Antibody Fv substitutions against a DUF3791 domain-containing protein

The starting design is an antibody Fv that sits across helices and loops of a bacterial DUF3791 domain-containing protein. All structures and binding effects here are computed predictions, not measurements.

Target: MEADKTLLHMKFSRVVARFAEQQKIPAEKALEFFYHSETYRELNEGIADLHCRSDQYIVDELKAEYLDLNG

Starting design: VH: EVQLQESGTELVKPGASVKISCKASGYDFTLYYMHWVKQRPEQGLEWIGYINPKSGRTKYNEKFKVKATLTADQSSSTAYMQLNSLTSEDSAVYFCKRFASLDDNYDYWGQGTTLTVSS VL: DIELTQSPSSLSASLGGKVTITCKASQDIENYLGWYQHKPGKGPRLLIHYASKLVPGIPSRFRGSGSGRDYSFSISNLEGGDIATYYCLQEYSPDTFGGGTKLEIK

A model of the two together, with the target as the first chain:
């Protein structure tokens, strides 16, 4: 449990950084969006084994969510 | 045990629509994305798209974005794929598929739904 | 978006022999690639996931390797039951199948 949470939080960091880079937005904005996203909630709750997906897969989900809210 | 049960074989005319079902059992339907795959003998396997059954969020292969509509009903643990404006190119076997879990390393596929579009 | 080029499209080999199939991705897919066996009248069967991890219950004569953009799959000690079409699938960023390889055994 504790080790799994550490690995998951490292994944959060990588996802936020990649999302910020690809969307060309400030890291703090990307961080705020991520932690309020449905993608974060699903990833954090272990839904769909998302923690086993690539970081890019998670970023793609996050980008789709971002587009829906800002479209 | 995990099972995906698809609707039966369909014979339809060009221009019609069809809705294929995939009923899941043996696991929590909302915890796994449901994927759809098209199989034709000469064209092989093609990924159509997926749906997150909890949120309803979908993603499509660009080739199928207009052709297919994916939905899910949590109360019946059933995923659906609607195919519109059918042509002979849509004649194929269609599979629903749940992604392999790290814990069991098994992929789960429906038995396939054969769709025949003929005049 | 991500294309998979699978080679060859067909193979003919002898019982007890070995075959190798390749799959090249249009970009780095970080080992998010699986290998499937498909026989007529049945659903596809996952043999290998994450490029090289053998699915439990699959014989070790099936083997996957590779990284980045370049992936290989081999079957050793070919048996009649290996007659099938084989596919690679990338799951790095929503999914693409390779074109398939039809295996015949003479």
């Amino acid at each position: 449990m504790e080790a799994d949470k550490t690995l998951l939080h490292m994944k959060f960091s990588r996802v936020v950084a990649r999302f910020a880079e690809q969307q060309k937005i400030p890291a703090e904005k990307a961080l705020e969006f991520f932690y309020h996203s449905e993608t974060y909630r699903e990833l954090n709750e272990g839904i769909a084994d998302l923690h086993c997906r690539s970081d890019q897969y998670i970023v793609d989900e996050l980008k789709a969510e971002y587009l829906d809210l800002n479209g | 045990e995990v099972q995906l049960q698809e609707s039966g074989t369909e014979l339809v005319k060009p221009g019609a629509s069809v809705k294929i079902s995939c009923k899941a059992s043996g696991y929590d339907f909302t915890l796994y994305y449901m994927h759809w795959v098209k199989q034709r003998p000469e064209q092989g396997l093609e990924w159509i798209g997926y749906i997150n059954p909890k949120s309803g969020r979908t993603k499509y292969n660009e080739k199928f974005k207009v052709k297919a509509t994916l939905t899910a009903d949590q109360s019946s643990s059933t995923a659906y794929m609607q195919l519109n404006s059918l042509t002979s190119e849509d004649s194929a076997v269609y599979f629903c598929k749940r992604f392999a879990s790290l814990d069991d390393n098994y992929d789960y596929w429906g038995q396939g739904t054969t769709l025949t579009v003929s005049s | 978006d991500i294309e998979l080029t699978q080679s060859p499209s067909s193979l003919s080999a002898s019982l007890g022999g070995k075959v190798t199939i390749t799959c090249k991705a249009s970009q780095d897919i970080e080992n998010y690639l699986g290998w499937y066996q498909h026989k007529p009248g049945k659903g596809p069967r996952l043999l290998i996931h994450y490029a090289s991890k053998l699915v439990p219950g699959i014989p070790s004569r099936f083997r996957g390797s590779g990284s980045g953009r370049d992936y290989s799959f081999s079957i050793s000690n070919l048996e009649g039951g290996d007659i099938a079409t084989y596919y690679c699938l990338q799951e790095y960023s929503p999914d693409t199948f390779g074109g398939g390889t039809k295996l015949e055994i003479k």

Binder residues carry H: (heavy) or L: (light), and target residues have no prefix. Numbering is sequential along each chain.

H:Leu31 rests on Ile47 and forms a backbone hydrogen bond with Ala48. H:Tyr33, H:Tyr50 and H:Arg57 converge on Glu61, while H:Phe99 and L:Tyr32 lie against Arg53. L:Tyr92 reaches Arg18, Ser54 and Gln56. Each design is compared with its parent, the best design so far.

1. H:S55R is predicted to roughly match the parent. In CDR-H2, serine only grazes Glu42. Arginine forms a salt bridge with Glu38 but also approaches the positive Arg41, so attraction and repulsion may cancel. The substitution is not kept.

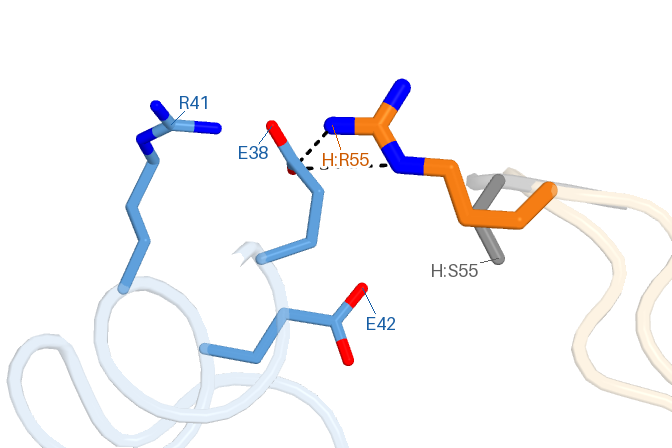
H:S55R beside Glu38, Arg41 and Glu42, with the old side chain gray, the new one orange and target residues blue. Each close-up shows one of several predicted models, with close polar atoms joined by dashes; a bond that most other predictions lack is treated as absent in the text.

2. H:L31R, H:Y33F and H:F99R leave the modelled hold on the target about as it was. H:Arg31 trades Ile47 packing for a hydrogen bond to the Gly46 backbone, H:Phe33 loses Glu61, and H:Arg99 puts a positive charge against Arg53. Gains and losses may offset each other, and the parent stays.

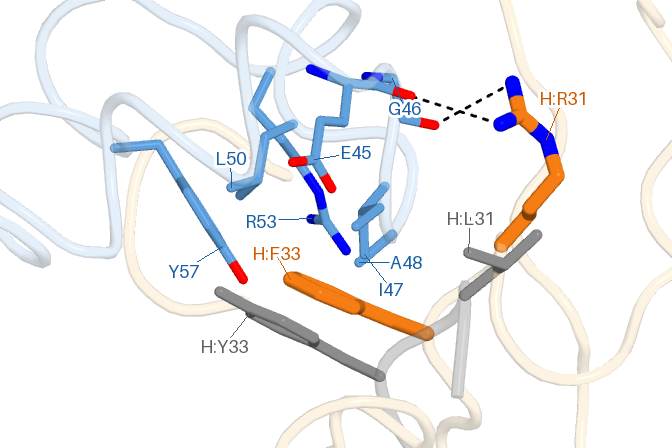
H:Y33F and H:L31R with Gly46, Ile47, Ala48, Leu50 and Tyr57.

3. As a result of H:L31K, H:Y33F and L:E91D, predicted affinity increases. In CDR-L3, glutamate merely brushes Tyr57, whereas the shorter aspartate forms a salt bridge with Arg53. In CDR-H1, H:Lys31 keeps the backbone bond to Ala48, and H:Phe33 still covers Ala48 and Leu50 but has no hydroxyl for Glu61. The new bridge plausibly helps, though no substitution is tested alone. This design becomes the parent.

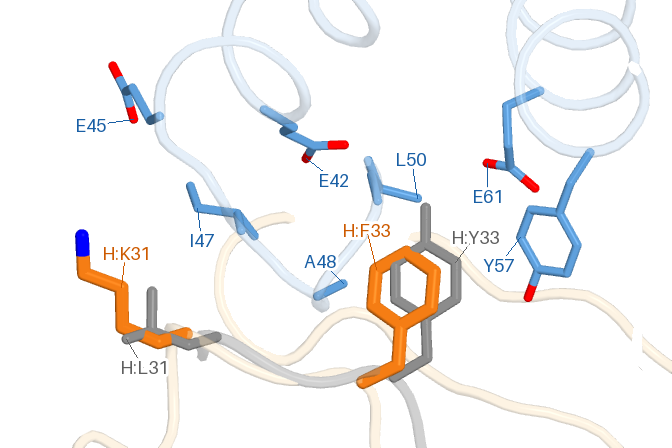
H:Y33F and H:L31K with Ile47, Ala48, Leu50 and Glu61.

4. With H:S55L and H:K59R, the binder may well bind more avidly, according to the prediction. Leucine lies against Glu38 and Glu42, probably covering helix surface that serine hardly reaches. H:Arg59 retains lysine's salt bridge with Glu61 and adds a hydrogen bond to the Asp60 backbone. Nearby, H:Arg57 exchanges Glu42 for Glu65 as a salt-bridge partner. Both substitutions are carried forward, their separate shares unknown.

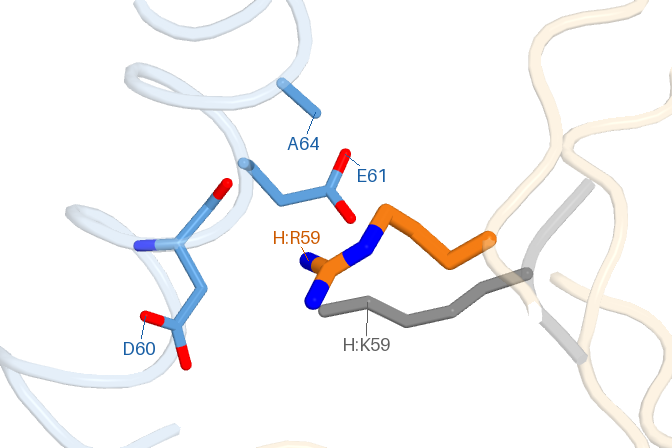
H:K59R with Asp60, Glu61 and Ala64.

5. The H:T30S and H:K31E changes hurt predicted binding. Serine loses threonine's faint contact with Ile47, while glutamate preserves lysine's contacts with Ile47 and Ala48. Further off, CDR-H2 loses contacts with Asp60, Glu61 and Glu65. Added negative charge may suit this acidic surface poorly, but the local contacts explain little. The parent stays.

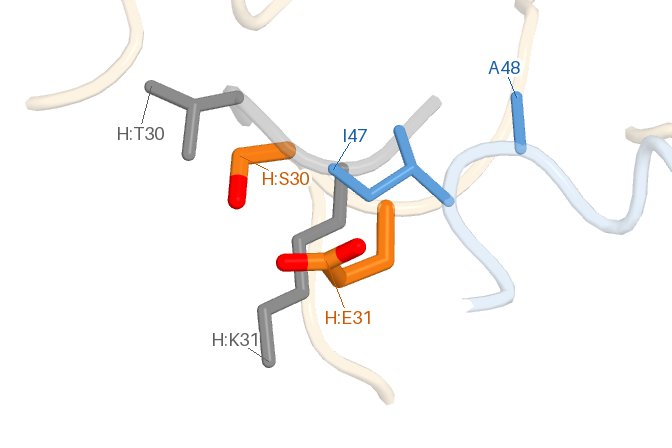
H:K31E and H:T30S with Ile47 and Ala48.

6. H:A100G with H:S101E is computed to perform about as well as the parent. Both lie in CDR-H3, where glycine, like alanine, only skims Asp49. Glutamate brings a like charge near Asp49 but keeps serine's backbone hydrogen bond to it, which may explain the tolerance. Neither is kept.

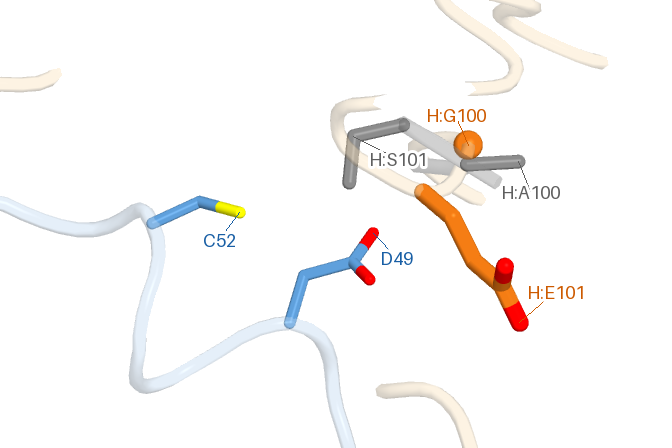
H:S101E and H:A100G with Asp49 and Cys52.

7. H:F99R, H:S101P and L:Y92G leave the predicted hold far looser. Glycine gives up tyrosine's hydrogen bonds with Arg18, Ser54 and Tyr57 and its packing against Ser54 and Gln56. Proline, which has no backbone NH, loses the bond to Asp49, and arginine crowds Arg53 with like charge. Design 2 tolerates H:F99R, so suspicion falls mainly on the other two. All are discarded.

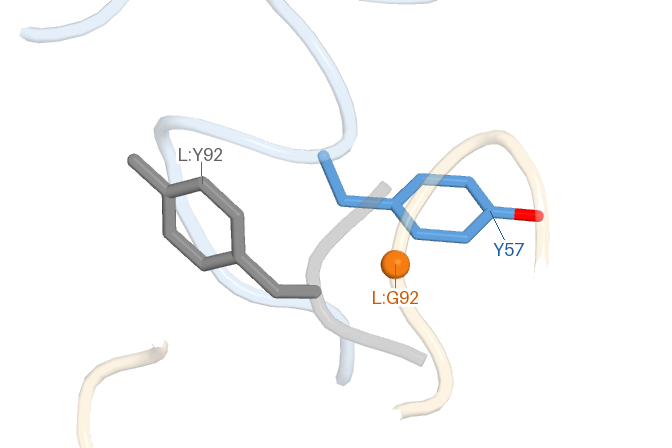
L:Y92G near Tyr57, with the old binder laid onto the new pose.

8. As a result of H:K31R, H:F33V and H:L55T, computed affinity decreases. Arginine gains hydrogen bonds to the Glu45 and Gly46 backbones. However, valine cannot replace the ring's contacts with Ala48, Leu50 and Glu61, and threonine scarcely reaches Glu38 and Glu42. Lost packing probably outweighs the new bonds, and the parent stays.

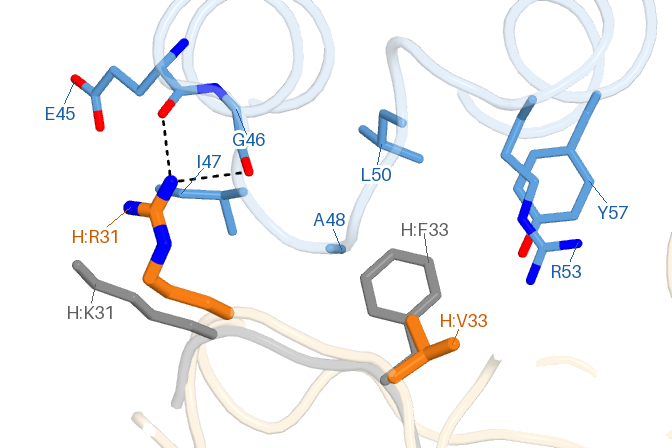
H:K31R and H:F33V with Glu45, Gly46, Ala48 and Leu50.

9. With H:R59Y, H:L102H and L:D91Q, the binder is expected to bind less avidly. Tyrosine rests on Asp60 without arginine's bonds to Asp60 and Glu61, and glutamine drops the bridge to Arg53. Histidine adds contact with Cys52, apparently too little to compensate for the lost charge pairing. None is kept.

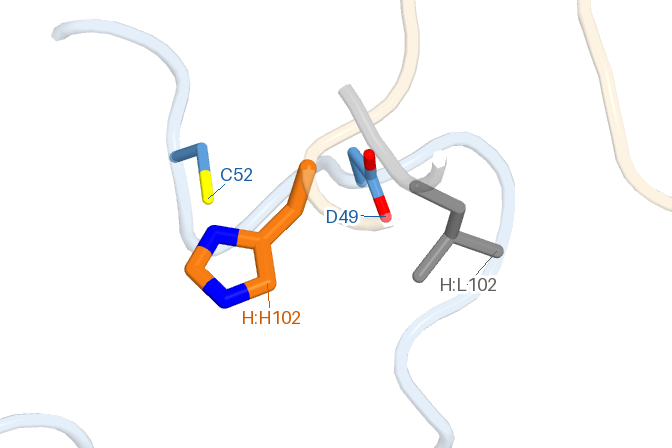
H:L102H with Asp49 and Cys52.

10. The L:P94G change greatly helps predicted binding. Proline in CDR-L3 presses against Tyr57 and Asp60, whereas glycine hardly meets the target. Meanwhile, H:Arg59 exchanges its hydrogen bond to the Asp60 backbone for a salt bridge with that residue. Removing the rigid ring may let the neighbouring loops settle better, although contacts alone do not explain so large a gain. This design becomes the parent.

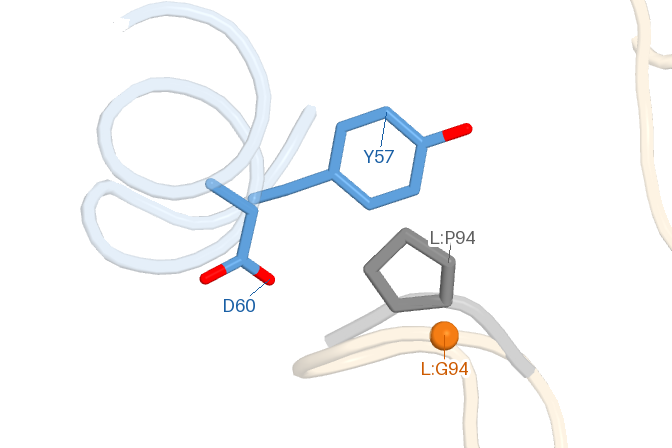
L:P94G with Tyr57 and Asp60.

11. H:L55W with H:F99L is predicted to underperform the parent by a wide margin. Tryptophan leaves Glu38 and spreads over Arg41, Glu42 and Glu45, while H:Leu99 still touches Arg53. Despite some new contacts nearby, H:Phe33 loses Glu61, H:Tyr50 loses Tyr57 and H:Arg57 loses Glu65. The bulky indole may displace the heavy chain, but its effect is not isolated. Both are discarded.

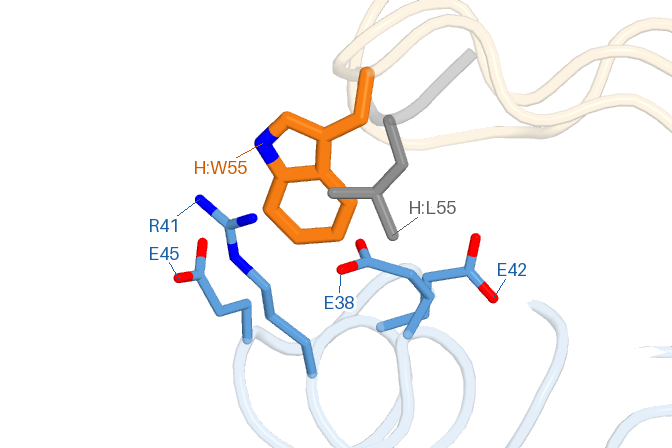
H:L55W with Glu38, Arg41, Glu42 and Glu45, the old binder laid onto the new pose.

12. H:Y50I and H:A100P leave the modelled hold looser. Tyrosine lies against Tyr57 and Glu61 and hydrogen-bonds to the latter, whereas isoleucine only grazes Tyr57. Proline, like alanine, has little contact with Asp49. The missing ring and hydroxyl are the likelier cause, though proline could also strain its loop. The parent stays.

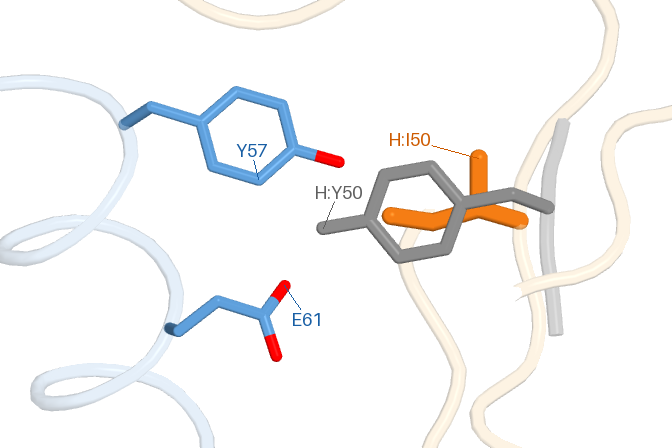
H:Y50I with Tyr57 and Glu61.

13. As a result of L:D91N, predicted affinity decreases. Asparagine is about the size of aspartate but neutral, and the salt bridge with Arg53 disappears. New contacts from H:Leu102 to Asp49 and His51 do not make up the difference. This lone substitution suggests that the charge itself matters, and aspartate stays.

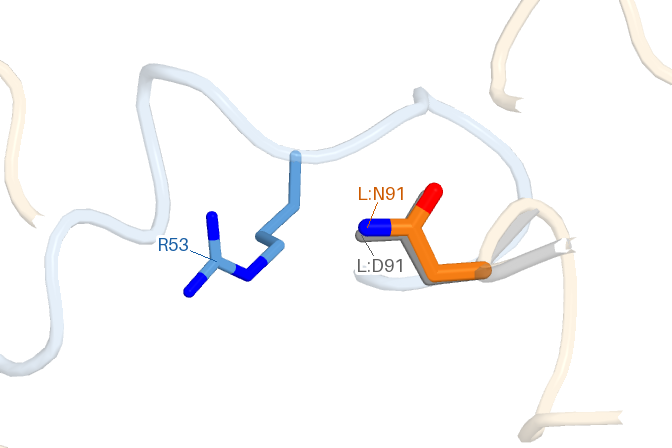
L:D91N beside Arg53.

14. With H:Y32W, H:Y50L and L:D91T, the binder may well bind far less avidly, as modelled. Tryptophan, like the tyrosine it replaces, only skims Ala48 and Asp49. Leucine loses the hydrogen bond and packing with Glu61, and threonine offers Arg53 a backbone hydrogen bond in place of a salt bridge. L:Asp95 picks up Arg53, but H:Arg59 shifts from Asp60 to Glu61. The losses of designs 12 and 13 seem to compound here, and nothing is kept.

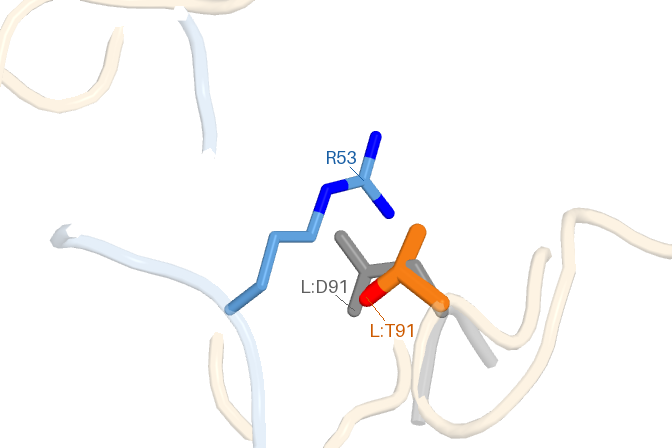
L:D91T beside Arg53.

15. The H:F99D change is about neutral for predicted binding. Phenylalanine's packing against Arg53 gives way to a salt bridge with it. The exchange may be even because burying a carboxylate costs hydration and Arg53 already pairs with L:Asp91. The parent stays.

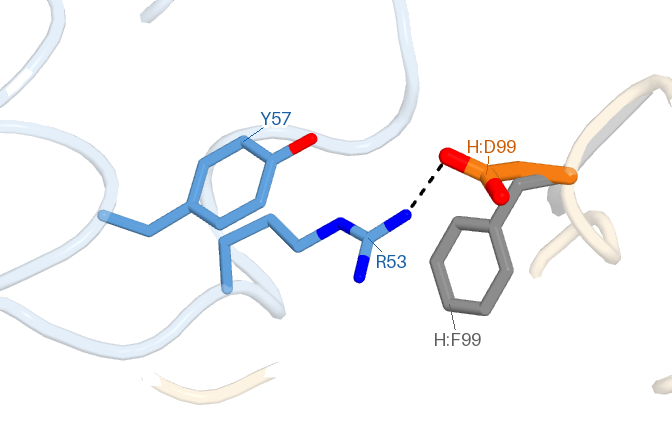
H:F99D with Arg53 and Tyr57.

16. L:Y32V with L:Y92L is predicted to fall far short of the parent. Valine in CDR-L1 keeps Ser54 but loses Arg53. Leucine preserves the backbone bonds and Gln56 contact, yet loses the Arg18 hydrogen bond and Ser54 packing. One or both tyrosine side chains therefore appear important, and both are retained.

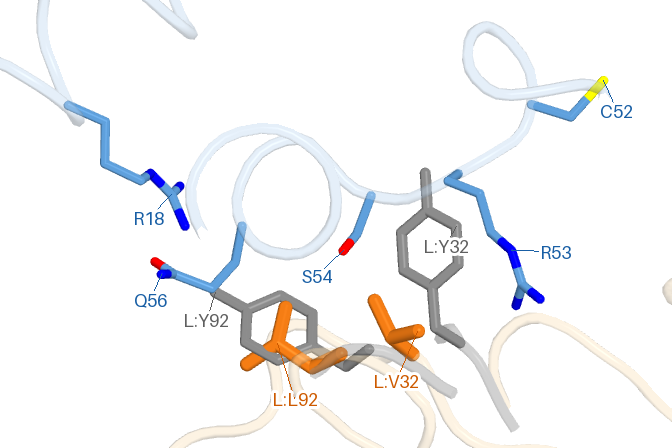
L:Y92L and L:Y32V with Arg18, Arg53, Ser54 and Gln56.

Design 10 is the best overall, with a confidently modelled interface and far better predicted binding than the start. It carries H:L31K, H:Y33F, H:S55L, H:K59R, L:E91D and L:P94G.

Final design: VH: EVQLQESGTELVKPGASVKISCKASGYDFTKYFMHWVKQRPEQGLEWIGYINPKLGRTRYNEKFKVKATLTADQSSSTAYMQLNSLTSEDSAVYFCKRFASLDDNYDYWGQGTTLTVSS VL: DIELTQSPSSLSASLGGKVTITCKASQDIENYLGWYQHKPGKGPRLLIHYASKLVPGIPSRFRGSGSGRDYSFSISNLEGGDIATYYCLQDYSGDTFGGGTKLEIK

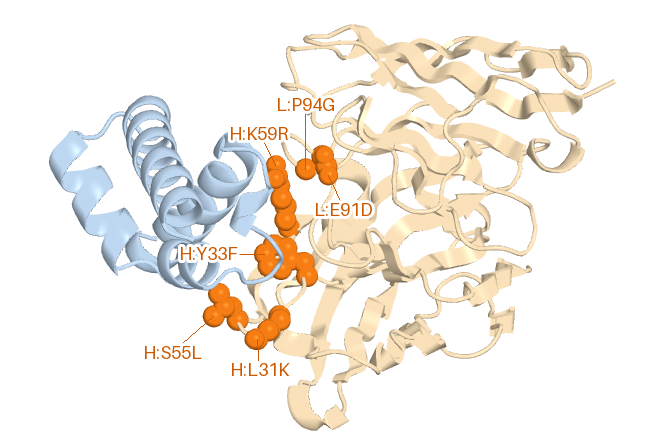
The final complex, with the target pale blue, the binder pale orange and side chains that differ from the start as orange spheres.

The predictions favor aspartate at L:91 to pair with Arg53 and a small, flexible glycine at L:94, each supported by a single substitution. Evidence from grouped substitutions favors tyrosines at L:32, L:92 and H:50, an aromatic ring at H:33, and a medium-sized hydrophobic residue at H:55. Arginines at H:57 and H:59 complement the acidic Asp60, Glu61 and Glu65, while H:31 holds Ala48 through its backbone. H:99 can meet Arg53 with either phenylalanine or aspartate. The predictions argue against neutralizing L:91 or replacing those tyrosines with aliphatic residues and, less certainly, against an acid at H:31 or tryptophan at H:55.